Nanobody edits against a BLUF domain protein

The target was a BLUF domain protein from Alphaproteobacteria.

Target sequence: MHRFVYVSTAKQDLTAQQIADIAGACHRNNRRAGLTGMLVAHQGRFLHILEGDEAAIRRRAEKIQHDPRHGDFKVLQAREIQMRAFLDWVFVHETPAALPLFGGVKVQPLRALLPINSPLRGRDLTVRHLVRDFLASFKQLLAA

Starting nanobody, numbered sequentially along the chain: EVQLVESGGGLVQAGGSLRLSCVASGIIISTHLMAWYRQPPGNERDWVATIYLDDIFYADSVKGRFTVSRDNAKNTLYLQMNSLEPEDTATYYCWDFRKAIWGQGTLVTVSS

Co-folded model of the target and the binder:
């Protein structure tokens, strides 16, 4: 069992439809491959956590790395794990109600991720710290 | 103001060794996820290694040859590169995850 964690930046401002398309494609592809985790999208930046079979993750990482909708791709973790931190794949966005998402995609608002003890950060301590650091990299997110 | 300054690059023969430094100011590197990247001439930046707390991860292409370490008293990240090959020729950058900043880079040229 493996975990792969990366961050990236959208190459341009994304519309609500484009964000929904990304979430939908990730949902379908990750479900088909037996992958769980979380995708956080905020202010044109992405944090993606993928857990599952190593071969499936390597294949997804290759496709994701060459996706023209984002760049500045950076690996934060690439390791073997004994237990999943995430039982499902969840999409997190600032205002998910404003997105044209259809049923099947599990979605949460970004505010649900903000508490330091939020269960959405998963059970693995290192992953919880990566989420903390991602959120802290935004100048005004925690000040509101 | 946060700054990362890489140094230690240069010309080296295949099989040789170099140690790169990344001096940080405005952050405490021991509490940050830091990484080394390299950009070969005419190519995109490639991941080399990541260090966070006690965890260090390497790209397959450098495992066993490259070692990351840090000196907390000097607030400096190191990349020890051994058994260098011509394909290791690149500009090497350090990167900080939390601040989302890069250093200016240091050039490593490996000749046969």

All structures and binding changes described here were computed predictions rather than measurements.

The first mutant was W95S, in CDR3, where the tryptophan lay against target K74 and L76. The edit yielded a binder predicted to grip far less firmly than the starting design, which remained the baseline. The mutant had no reliable placement on the target, probably because serine could not replace the ring's broad nonpolar surface.

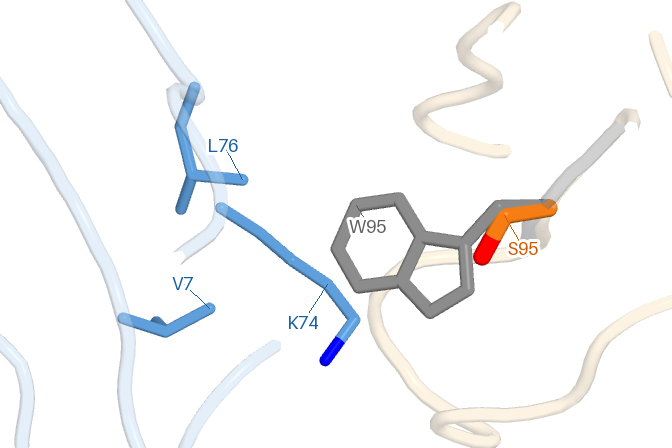
W95S on the baseline's pose near target V7, K74 and L76, with the old side chain gray, the new one orange and target residues blue. In every panel, a dashed line is a polar contact in that particular model; only those that persist from model to model count as bonds in the text.

D55Y replaced a CDR2 aspartate that formed a salt bridge with target R79. With this edit applied, binding was expected to weaken, and D55 stayed. The bound arrangement became uncertain, plausibly because a neutral tyrosine could not balance the arginine's charge.

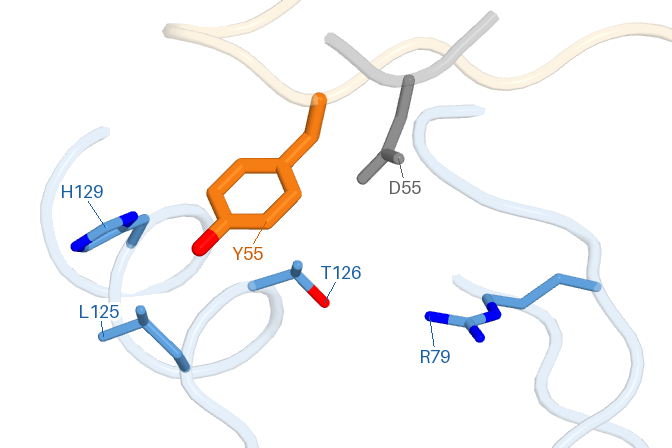
D55Y with target R79, L125, T126 and H129.

A100D changed a CDR3 alanine that had no lasting contact with the target. Once the binder took on the edit, its predicted engagement was enhanced, and this mutant became the baseline. D100 formed a salt bridge with target K74, an attraction that apparently outweighed the nearby negative charge of target D72.

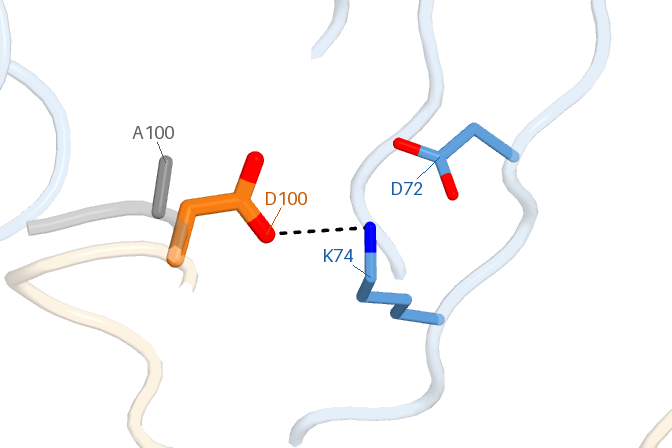
A100D with target D72 and K74.

R98L replaced a CDR3 arginine that paired with target D133 but also sat near the positive target R132. The edit was flagged as a predicted affinity gain and joined A100D in the baseline. L98 rested against A136 and S137 on a target helix. Nonpolar contact and relief from charge repulsion may together have been worth more than the lost salt bridge.

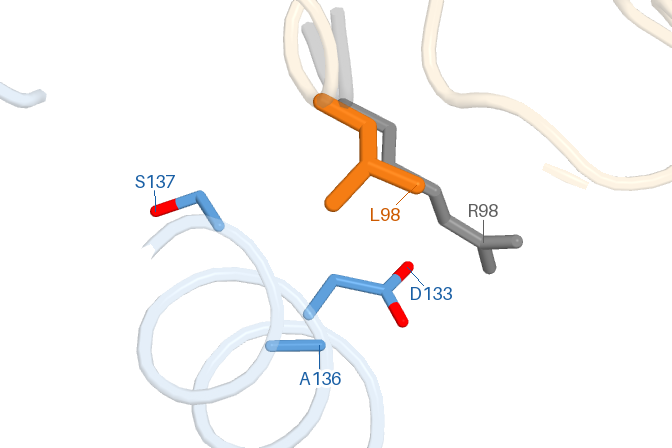
R98L with target D133, A136 and S137.

D100A restored the original alanine in place of the aspartate that bridged to target K74 near D72. Of the two designs, the baseline was the better predicted binder by far and was kept. The mutant found no dependable binding position, although the starting design had managed with alanine here. This suggested that the bridge to K74 mattered more once binder R98 was gone.

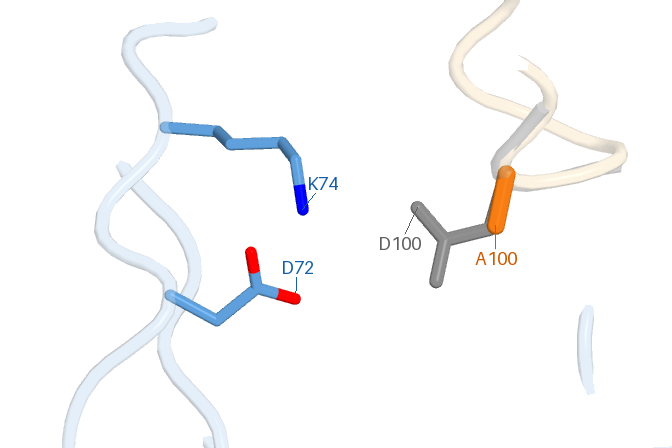
D100A on the baseline's pose, with target D72 and K74.

L33D changed the CDR1 leucine that touched target L76. It yielded a binder modelled to hold far less firmly than the baseline, and it was dropped. No clear complex emerged, likely because a charged group is costly to bury against a hydrophobic side chain.

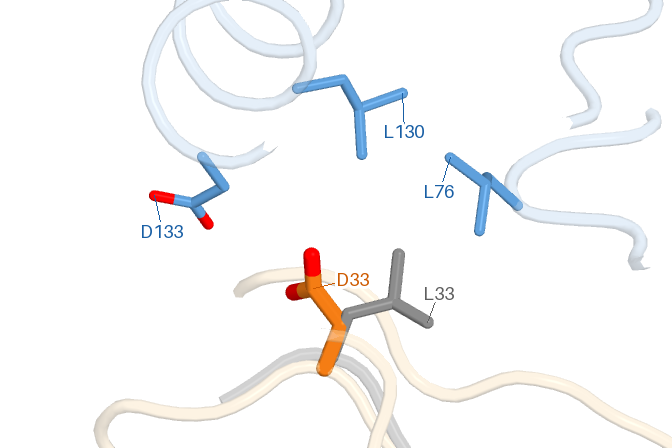
L33D on the baseline's pose, with target L76, L130 and D133.

F97L altered the CDR3 phenylalanine nestled among target V7, L76, D133 and F134. When it was applied, predicted binding weakened greatly, so F97 stayed. Leucine reached only L76, and a new hydrogen bond from binder Y52 to the backbone of target H129 did not compensate. The smaller side chain probably left the pocket underfilled.

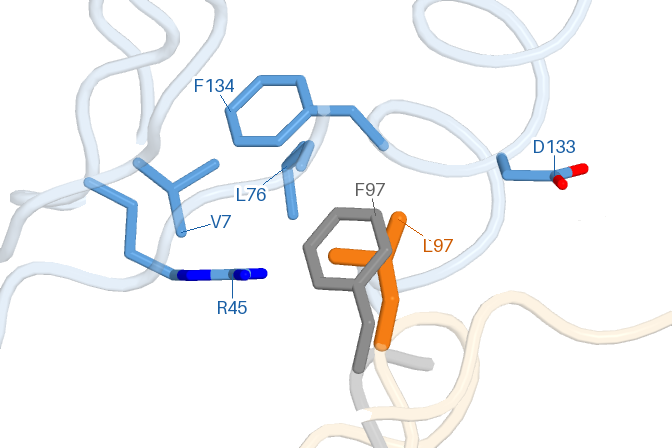
F97L with target V7, R45, L76, D133 and F134.

F97W put a larger ring among the same four target residues. With tryptophan there, engagement was predicted to be severely impaired, and the baseline stood. W97 kept those contacts and added target L130, while binder Y52 and L53 gained contacts with target H129. However, binder T50 lost its hydrogen bond to the backbone of target V75, and binder D55 lost its bridge to target R79. The extra bulk seemed to shift CDR2 away from the target's strand.

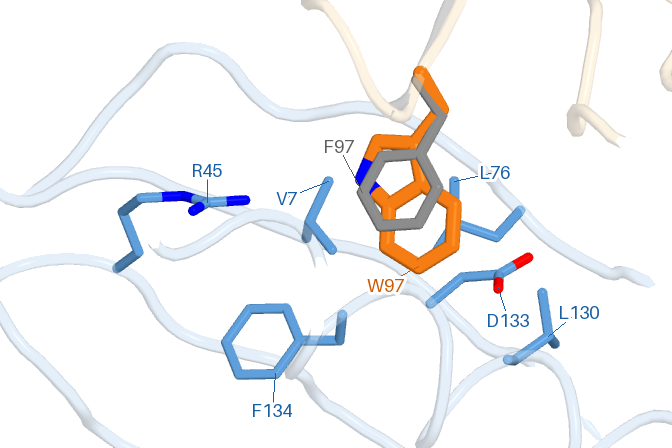
F97W with target V7, R45, L76, L130, D133 and F134.

F57L replaced a CDR2 phenylalanine lying across target Q77 and R79. Between mutant and baseline, the better predicted binder was the baseline, which was retained. L57 touched target Q77 and A78, but binder W47 lost contact with A78 and binder D60 lost its salt bridge to target R58. Leucine may have disturbed the seating of the neighboring framework.

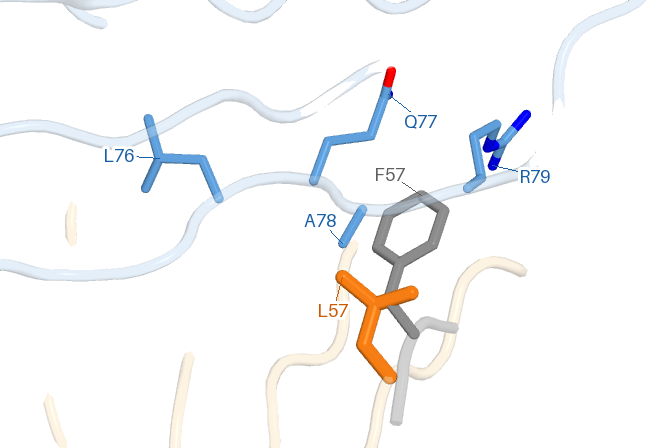
F57L with target L76, Q77, A78 and R79.

I29V shortened a CDR1 isoleucine that made no persistent target contact. The resulting binder was predicted to grip about as firmly as the baseline, and the edit was not carried forward. Valine did not engage the target either, which probably explained the indifference.

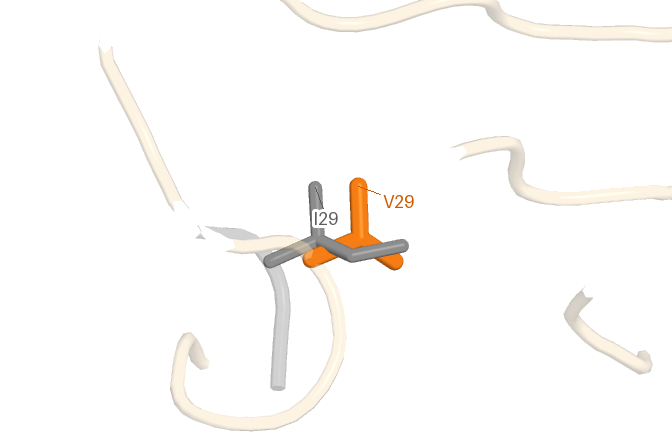
I29V, with no target residue close enough to draw.

D100Y put tyrosine in place of the aspartate that paired with target K74 beside D72. With this edit, binding was expected to weaken sharply, and D100 was kept. The mutant could not be placed reliably. Since both a small and a large neutral residue fared badly here, the negative charge was probably what counted.

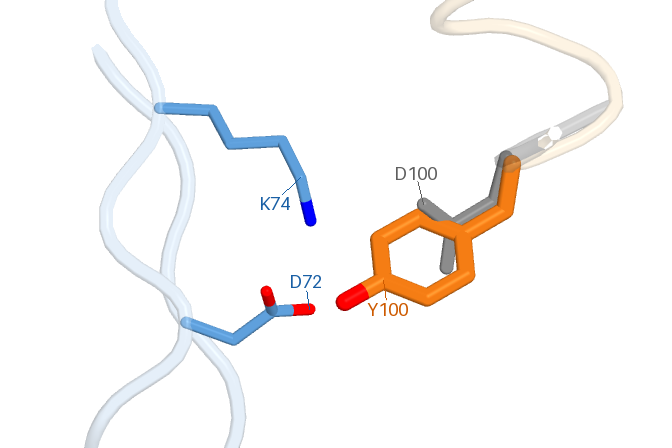
D100Y on the baseline's pose, with target D72 and K74.

F97I exchanged the ring contacting target V7, L76, D133 and F134 for a branched aliphatic side chain. On taking this edit, the binder was predicted to engage far more poorly, leaving the baseline unchanged. Its position on the target was unresolved. Together with the leucine and tryptophan mutants, this implied that the pocket needed phenylalanine's size and flat shape as well as its hydrophobicity.

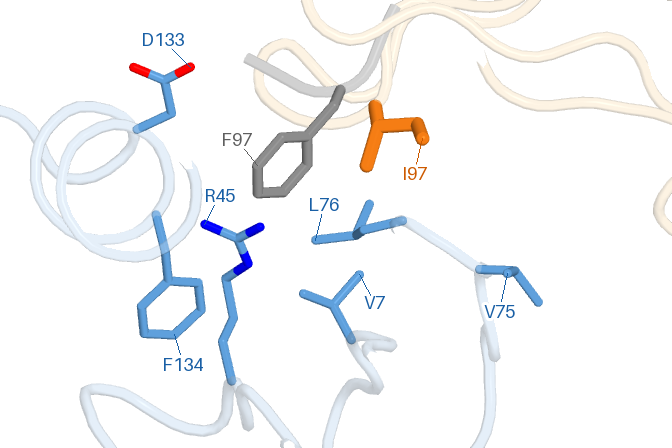
F97I on the baseline's pose, with target V7, R45, V75, L76, D133 and F134.

T50K changed a CDR2 threonine that hydrogen-bonded to the backbone of target V75 and touched L76. The prediction flagged a large affinity loss, and T50 stayed. No trustworthy complex was found. A long, charged lysine probably could not fit where the short threonine met the strand.

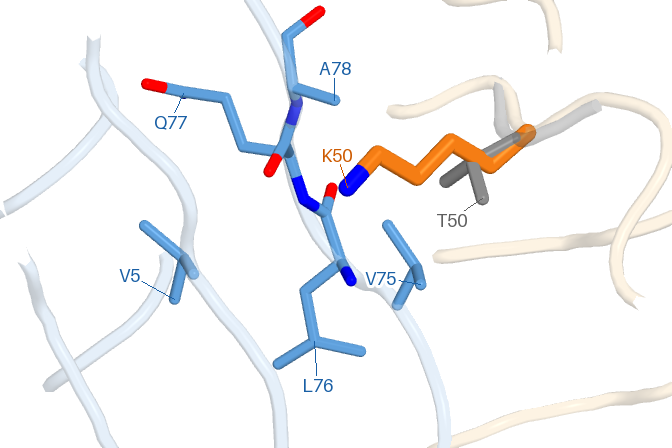
T50K on the baseline's pose, with target V5, V75, L76, Q77 and A78.

L33A trimmed the leucine beside target L76 to a methyl group. Of the pair, the baseline was predicted to bind much better and was kept. The mutant had no well-defined placement. Because alanine added no charge, losing the leucine's nonpolar bulk appeared to be damaging in itself.

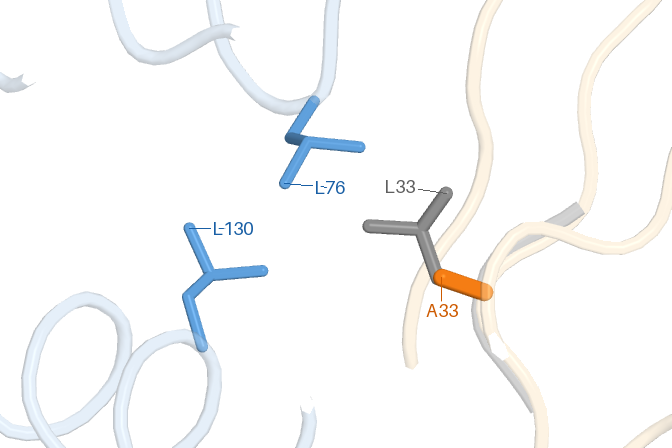
L33A on the baseline's pose, with target L76 and L130.

F57S put serine in place of the phenylalanine over target Q77 and R79. It yielded a binder predicted to grip far more firmly, which became the baseline. S57 contacted target Q77 and A78 and hydrogen-bonded to the A78 backbone. Binder D55 also gained a hydrogen bond to target Q77 and a contact with target T126. Leucine had touched the same two residues and fared worse, so the likely advantage was a small polar side chain that let CDR2 approach the strand and bond to it.

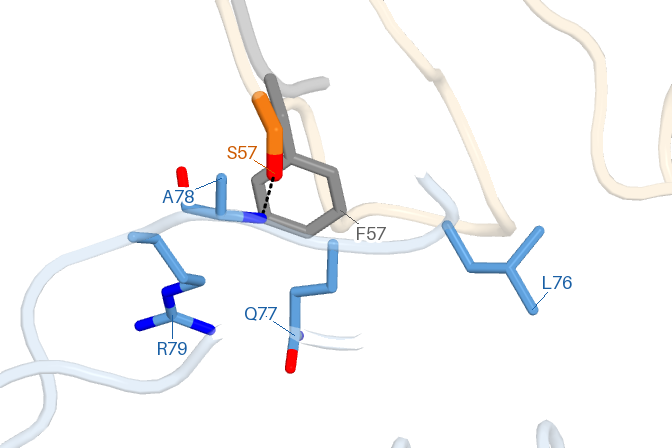
F57S with target L76, Q77, A78 and R79.

L33Q swapped the leucine against target L76 for a polar residue of similar size. When it was applied, modelled binding weakened greatly, and the edit was discarded. The mutant settled into no convincing position. Alongside aspartate and alanine, glutamine suggested that this site needed both bulk and nonpolar character.

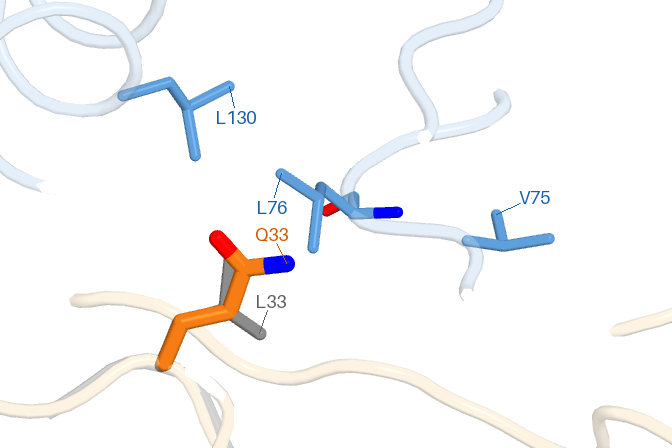
L33Q on the baseline's pose, with target V75, L76 and L130.

The best design carried F57S, R98L and A100D. It was predicted to bind far better than the starting nanobody, and its interface was modelled with confidence.

Final sequence: EVQLVESGGGLVQAGGSLRLSCVASGIIISTHLMAWYRQPPGNERDWVATIYLDDISYADSVKGRFTVSRDNAKNTLYLQMNSLEPEDTATYYCWDFLKDIWGQGTLVTVSS

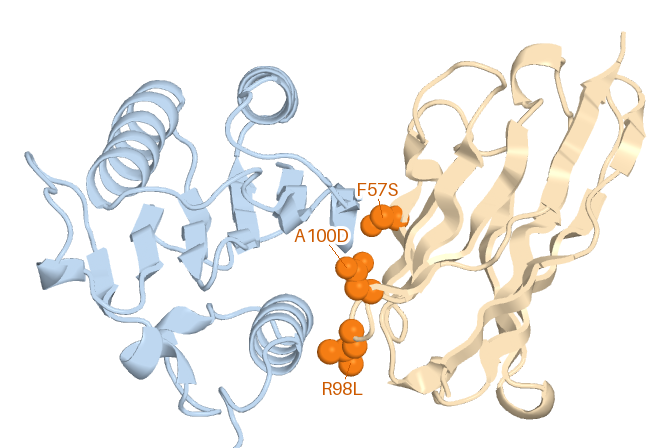
The final complex, with the target pale blue, the binder pale orange and the side chains changed from the start as orange spheres.

Overall, the predictions favored a binder that followed the target strand from K74 to R79 and reached the adjacent helix. Binder L33, W95 and F97 supplied a hydrophobic core around target L76, with phenylalanine the best fit tried at 97. Small polar residues at binder 50 and 57 suited hydrogen bonding to the strand's backbone. Aspartates at binder 55 and 100 matched target R79 and K74, and leucine at binder 98 suited the helix better than arginine. The predictions argued against shrinking the core residues or making them polar, enlarging the ring at 97, placing a long charged side chain at 50, and removing either aspartate's charge.